Designing an antibody Fv against KhpA

A surface crowded with carboxylates is awkward to bind, because each one taken out of water needs a charged or hydrogen-bonding partner in return. The site considered here, on the bacterial RNA-binding protein KhpA, posed that problem: strands rich in glutamate and aspartate lay beside a helical region with exposed nonpolar side chains and a short, glycine-rich loop.

The target sequence was: MKEFLEYVARSLVDKPEAVHIDVEDDEGEVTLTLMVDEADMGRVIGRDGRIANAIRSLLRVMAARSGQHVELEIEPND

The starting Fv was: VH: EVQLVESGGGLVQPGGSLRLSCAASGFTLKYYRIHWVRQAPGKGLEWVAAIFPVAGSIYYADSVKGRFTISADTSKNTAYLQMNSLRAEDTAVYYCSRDLFSPTSGVWGQGTLVTVSS VL: DIQMTQSPSSLSASVGDRVTITCRASQDIYRKLAWYQQKPGKAPKLLIYSAKKLESGVPSRFSGSRSGTDFTLTISSLQPEDFATYYCQQLYSPYRTFGQGTKVEIK

The two are predicted to dock like this:
Amino acid sequence: MKEFLEYVARSLVDKPEAVHIDVEDDEGEVTLTLMVDEADMGRVIGRDGRIANAIRSLLRVMAARSGQHVELEIEPND
Amino acid sequence: EVQLVESGGGLVQPGGSLRLSCAASGFTLKYYRIHWVRQAPGKGLEWVAAIFPVAGSIYYADSVKGRFTISADTSKNTAYLQMNSLRAEDTAVYYCSRDLFSPTSGVWGQGTLVTVSS
Amino acid sequence: DIQMTQSPSSLSASVGDRVTITCRASQDIYRKLAWYQQKPGKAPKLLIYSAKKLESGVPSRFSGSRSGTDFTLTISSLQPEDFATYYCQQLYSPYRTFGQGTKVEIK
């Protein structure tokens, strides 16, 4: 899940070197926090949240195959 | 420094209108979810509305839907709450606050008082 | 529609007491819960986010915990500046619902 999210995020942003992902796993409840440069927030969220929601849907399918639940959080660096 | 400053509160008669402003500084408002939260005198916090300008998302509490309109002018780094058909129960201090797609942030304005009374 | 049931509505305590406030969500919200402190005439101040994480500058006597849909704010040794009203808020849905609040008063 982390590697997939990192690949997608780095492909969408202007500053791929600023992409960082924090992973929290609480007994199969996984939270992925995607951190990007502030100016790249729009590129990862998309109009009407379409990009973030598409990524979230794919992550949920991946997590469900392992019996996990995943939440995607997105925030600017620093 | 990161700040939110509310303005536009005052005394208004029932059925009247007011427009509140939430001016942001120290960050680009467009990239954050901005909330209006109100607190009636001696009561708890009530979430009112949210806008996420970059996503184009807007949400309202059932108690204000159809009467209140949230908006943002990203060129002025300011969010607005247009309040129409005001009622006595809308009397409150109105705060704006910022959060993200992440769990929350600690940035709140000082509040602006709206009094709806004859 | 996520309801947050906070208890107690008020409590009285002395300086040095251990204080516990609870909040129950009407559905699973995972770790998407924040705790706020509010003093009269002031905006709410964030204490805890993601159920357990201490906001920067908040004293370590504050802590959060989670068991399923039950969330707890604990003040390990109450200080004079901790007499305030405390609120939980769910952040799982975009409709950022609050608990009704808990007033912590001096005994």

Residues are numbered sequentially along each chain, without an antibody numbering scheme. All structures were models, and the effects on binding were predicted from their interfaces, not measured. Each step was compared with the reference, meaning the best design up to that point. The first reference was the starting Fv, which could not be placed reliably on the target.

1. The mutation A to H at heavy-chain position 55, in CDR-H2, was predicted to weaken binding. It exchanged a methyl group for a bulkier, polar imidazole ring. Neither version had a trustworthy binding mode, so no particular contact could be blamed, and alanine stayed.

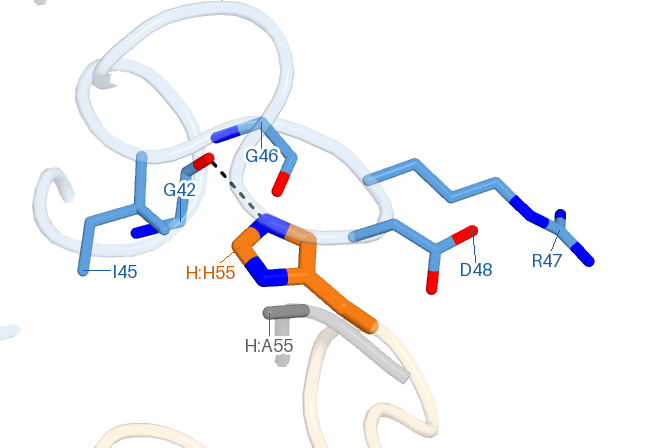
Heavy-chain A to H at position 55, with the old binder laid onto the new pose, the old side chain in gray, the new one in orange and target G42, I45, G46, R47 and D48 in blue. Here and below, any dashes link polar atoms that lie close in one sampled model; a bond that most other predictions lack is treated as absent in the text.

2. Changing F to S at heavy-chain position 52, in the same loop, lowered the predicted binding strength. Serine gave up a broad aromatic surface for a small hydroxyl group. Lost nonpolar area was a possible cause, but the placement of the Fv was uncertain both before and after. Phenylalanine was retained.

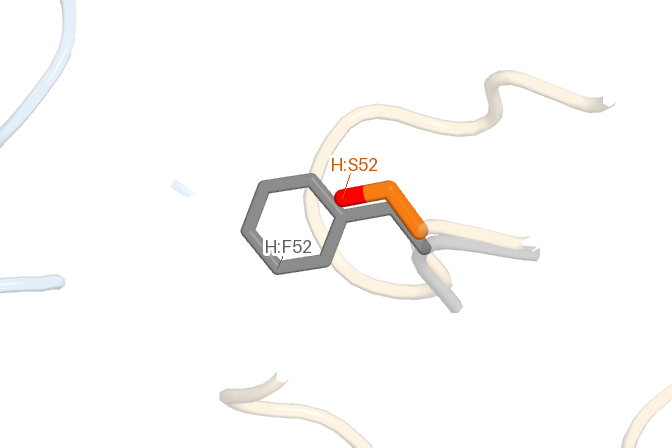
Heavy-chain F to S at position 52, with the old binder laid onto the new pose and no target residue near enough to be drawn.

3. With V to M at heavy-chain position 54, also in CDR-H2, the prediction was for weaker binding. The side chain remained hydrophobic but became longer and more flexible. The models again failed to settle on an orientation and offered no explanation, and the starting Fv remained the reference.

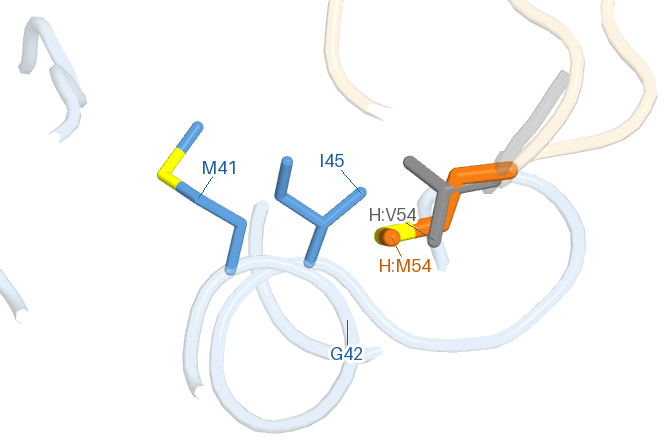
Heavy-chain V to M at position 54, shown with target M41, G42 and I45.

4. The mutation Y to R at heavy-chain position 32, in CDR-H1, was predicted to strengthen binding greatly. The complex now had a well-defined arrangement, in which the arginine lay against target P76 and formed a salt bridge with D78, the target's last residue. Arginine plausibly suited this spot because its methylene groups could cover the proline while its charged tip reached a carboxylate. With no dependable tyrosine model for comparison, the gain could not be divided between those contacts. This design became the reference.

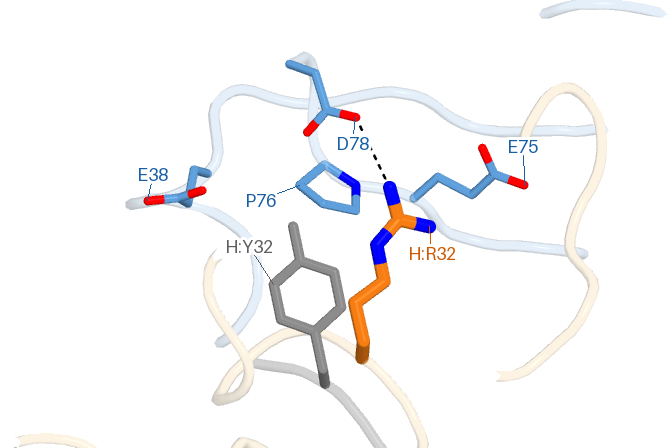
Heavy-chain Y to R at position 32, shown with target E38, E75, P76 and D78.

5. Replacing Y with T at light-chain position 30, in CDR-L1, weakened predicted binding sharply. The tyrosine had rested against target H69, and with threonine the Fv as a whole lost its defined placement. A short, branched side chain probably could not supply the reach or flat surface that the ring had offered the histidine. The mutation was dropped.

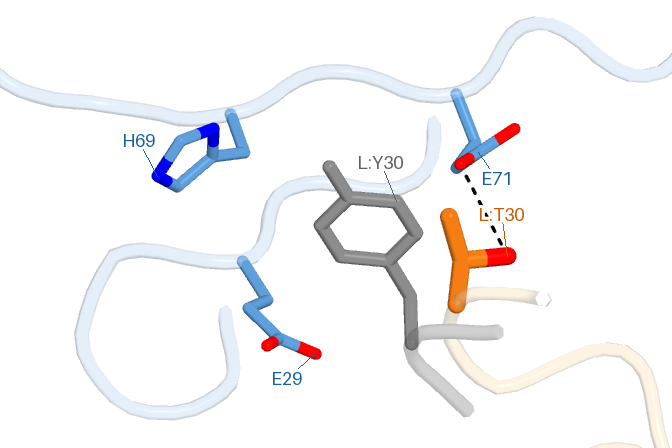
Light-chain Y to T at position 30, shown with target E29, H69 and E71.

6. For Y to S at light-chain position 30, the expected result was much weaker binding. Once more the ring that met target H69 was gone, and the orientation became uncertain. Serine and threonine both preserved a hydroxyl, so together they suggested that the size or aromatic surface of tyrosine was what mattered. The reference kept it.

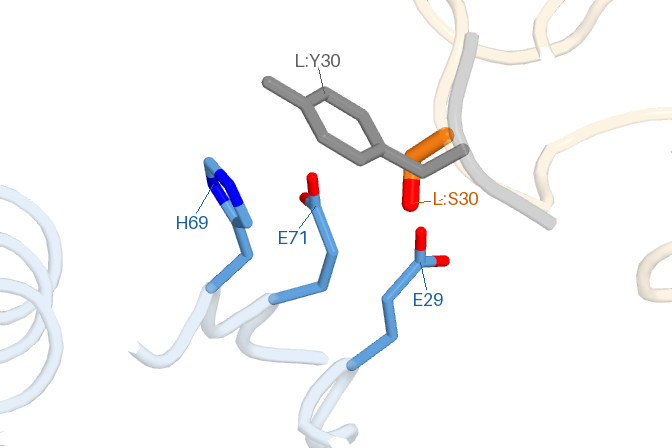
Light-chain Y to S at position 30, shown with target E29, H69 and E71.

7. The mutation R to H at heavy-chain position 32 brought a large loss in predicted binding. Arginine had engaged target P76 and D78, whereas histidine left the complex poorly defined, as tyrosine had. Histidine is shorter and mostly uncharged at neutral pH, and may have been unable to reproduce that fit. Arginine stayed.

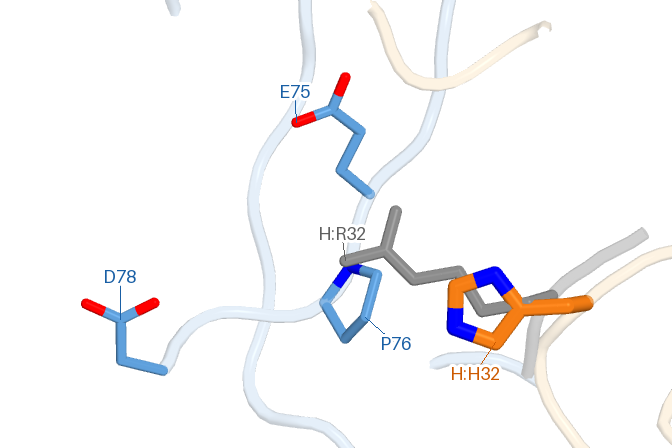
Heavy-chain R to H at position 32, shown with target E75, P76 and D78.

8. Changing T to Y at heavy-chain position 28, in CDR-H1, was predicted to weaken binding. Threonine had both touched target E38 and hydrogen-bonded to it, while tyrosine kept only the packing. Its hydroxyl, much farther from the backbone, was presumably out of position for the carboxylate. The mutation was not carried forward.

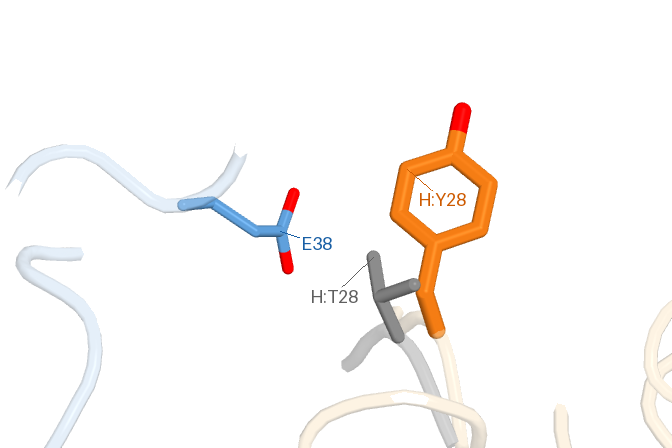
Heavy-chain T to Y at position 28, shown with target E38.

9. Modelled binding weakened with R to I at light-chain position 31, in CDR-L1. The arginine had lain along target D26 and E29, making a salt bridge to D26 and hydrogen bonds to the E29 backbone and to T31. Isoleucine only grazed those residues and nearby E24. Light-chain Y92 picked up a contact with target E71, but this apparently could not make up for removing a charged hydrogen-bond donor from an acidic patch. The reference was unchanged.

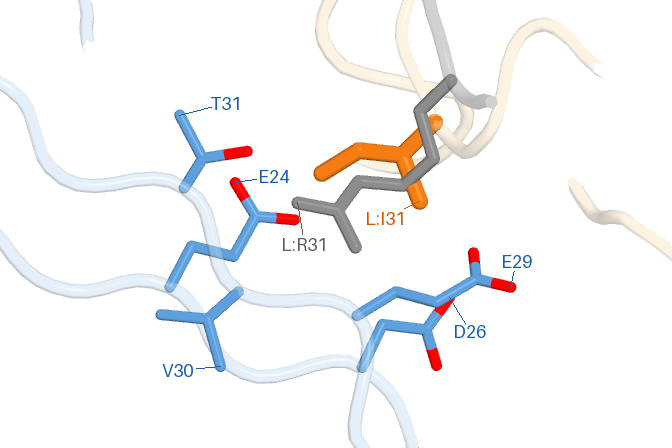
Light-chain R to I at position 31, shown with target E24, D26, E29, V30 and T31.

10. The mutation G to R at heavy-chain position 56, in CDR-H2, left predicted binding about the same. Glycine had only brushed target D48, and the arginine ended up near target R47, positive charge beside positive charge. This loop carried both signs, so the acidity of the wider site was a poor guide here. Any repulsion seemed small or offset, and glycine was kept.

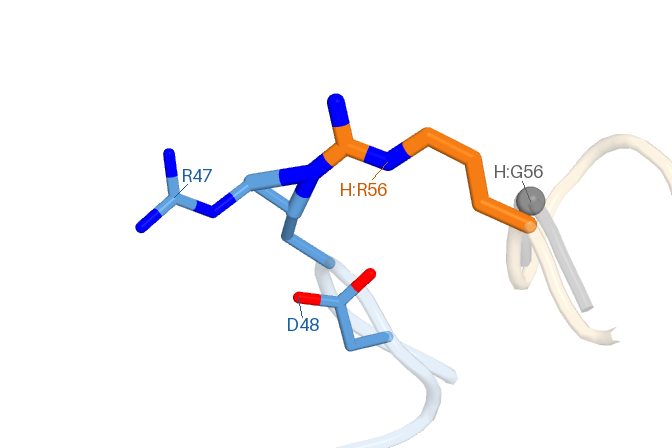
Heavy-chain G to R at position 56, shown with target R47 and D48.

11. Replacing F with T at heavy-chain position 101, in CDR-H3, was predicted to strengthen binding. Phenylalanine had pressed against target E73 and E75, while threonine touched only E73. The likely benefit was the removal of a large nonpolar ring that had screened two carboxylates from water without offering either a hydrogen bond. The threonine design took over as the reference.

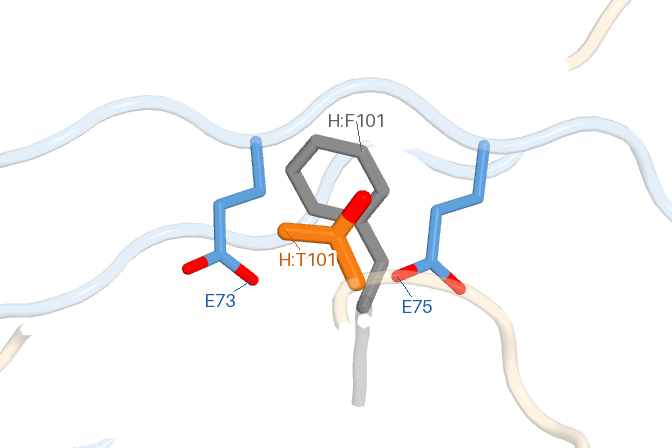
Heavy-chain F to T at position 101, shown with target E73 and E75.

12. With Y to V at heavy-chain position 31, in CDR-H1, predicted binding improved. Valine preserved the tyrosine's contacts with target E38 and M41 and added one with P76. A compact hydrophobic group may have let the loop sit more snugly between the methionine and the proline. The mutation joined the reference.

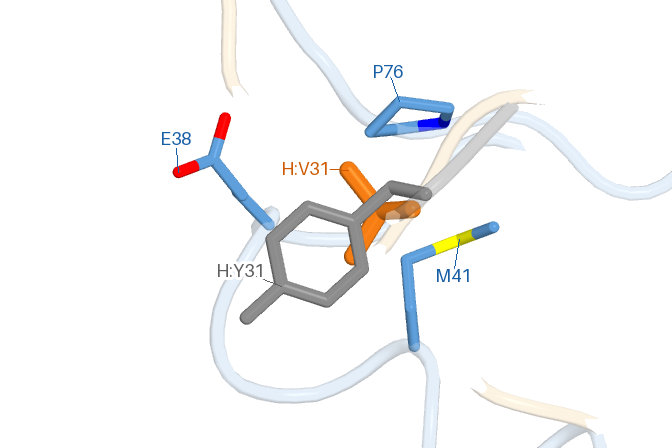
Heavy-chain Y to V at position 31, shown with target E38, M41 and P76.

13. The mutation L to K at heavy-chain position 100, in CDR-H3, gave stronger computed binding. Leucine had scarcely reached target E75, and lysine had no persistent contact with the target at all. The gains appeared around it: heavy-chain R32 formed a salt bridge with E75, heavy-chain T101 hydrogen-bonded to the same glutamate, and heavy-chain P103 met target T33. The effect was therefore probably indirect, through a shift in the loop or a more favorable charge near the acidic strand. Lysine was carried forward.

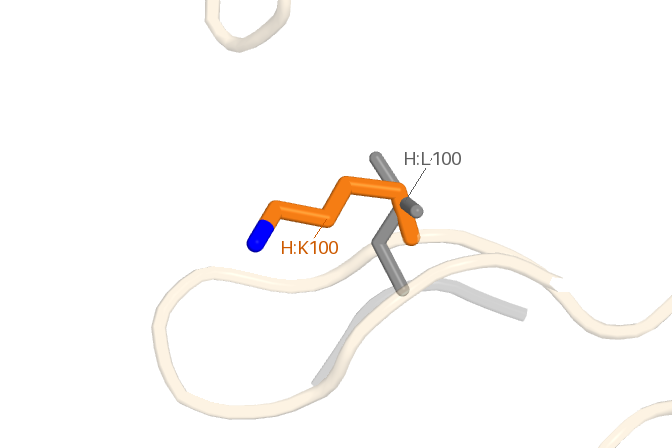
Heavy-chain L to K at position 100, with no target residue near enough to be drawn.

14. Changing T to I at heavy-chain position 104, in CDR-H3, was predicted to weaken binding. The threonine's hydrogen bond to target E75 gave way to simple packing against that residue. Since both side chains are beta-branched, the lost hydroxyl was the likeliest cause, with added nonpolar bulk beside a carboxylate perhaps contributing. Threonine remained.

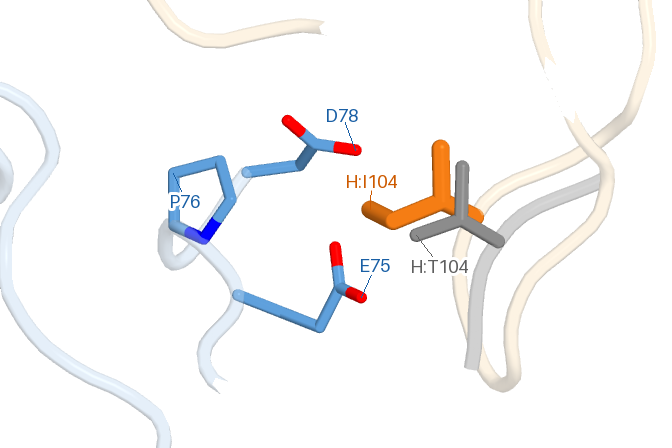
Heavy-chain T to I at position 104, shown with target E75, P76 and D78.

15. The mutation R to F at heavy-chain position 32 made little difference to predicted binding. Phenylalanine kept the contact with target P76 but gave up the salt bridge to E75. A positive charge was thus not essential here, perhaps because a ring covered the proline well and E75 had other partners. Tyrosine and histidine had fared poorly in earlier backgrounds, and the contacts did not settle whether their polarity or those backgrounds accounted for the difference. The reference kept arginine.

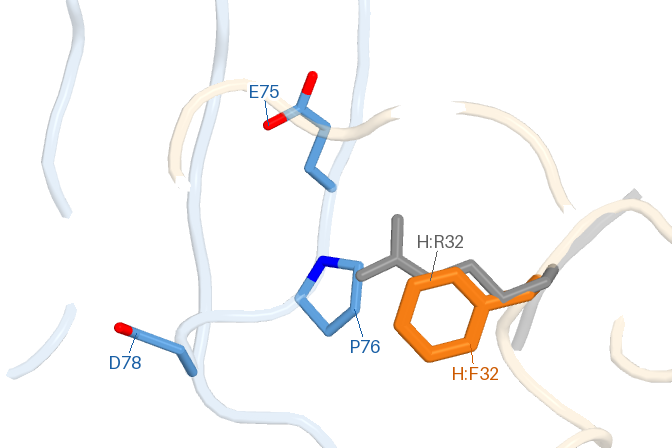
Heavy-chain R to F at position 32, shown with target E75, P76 and D78.

The best design overall was the reference from step 13, which had a confidently modelled interface and was predicted to bind far more strongly than the start. Its light chain was unchanged, and its heavy chain carried Y to V at position 31, Y to R at 32, L to K at 100 and F to T at 101.

Its sequence was: VH: EVQLVESGGGLVQPGGSLRLSCAASGFTLKVRRIHWVRQAPGKGLEWVAAIFPVAGSIYYADSVKGRFTISADTSKNTAYLQMNSLRAEDTAVYYCSRDKTSPTSGVWGQGTLVTVSS VL: DIQMTQSPSSLSASVGDRVTITCRASQDIYRKLAWYQQKPGKAPKLLIYSAKKLESGVPSRFSGSRSGTDFTLTISSLQPEDFATYYCQQLYSPYRTFGQGTKVEIK

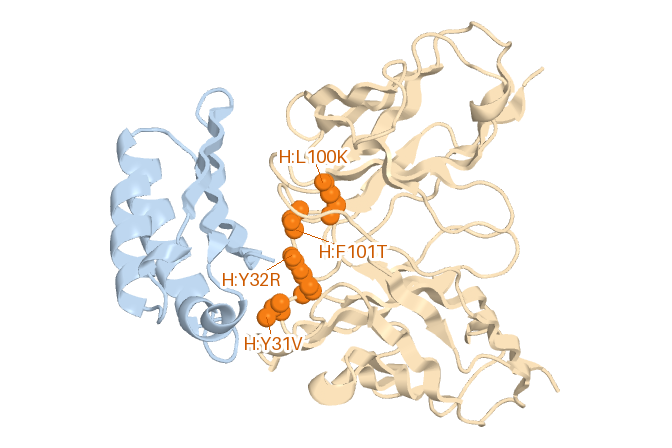
The whole final complex, with the target in pale blue, the binder in pale orange and the side chains that differ from the start as orange spheres.

Along the acidic strands, the predictions favored positive charges and hydrogen-bond donors. Light-chain R31 paired with target E24, D26 and E29, supported by light-chain K52, K53 and R66, while light-chain K32 met target E73. Of those basic residues, only R31 was tested. Small hydroxyl side chains suited heavy-chain positions 101 and 104, at target E75, and heavy-chain position 28, at target E38. Lysine at heavy-chain position 100 seemed to help from outside the contact surface.

Elsewhere the models favored well-fitted packing: tyrosine at light-chain position 30 against target H69, compact valine at heavy-chain position 31 against M41 and P76, and arginine or, in the final background, phenylalanine at heavy-chain position 32 against P76. In CDR-H2, F52 and V54 covered target I45 and M41, and A55 made a backbone hydrogen bond with D48, although these three were varied only while the binding mode was uncertain.

The predictions argued against trading a carboxylate's polar partner for a hydrophobic or oversized group at light-chain 31 or heavy-chain 28 and 104, against small polar residues at light-chain 30, and against histidine at heavy-chain 32. Positive charge was favored near the acidic strands, and brought no predicted gain beside target R47.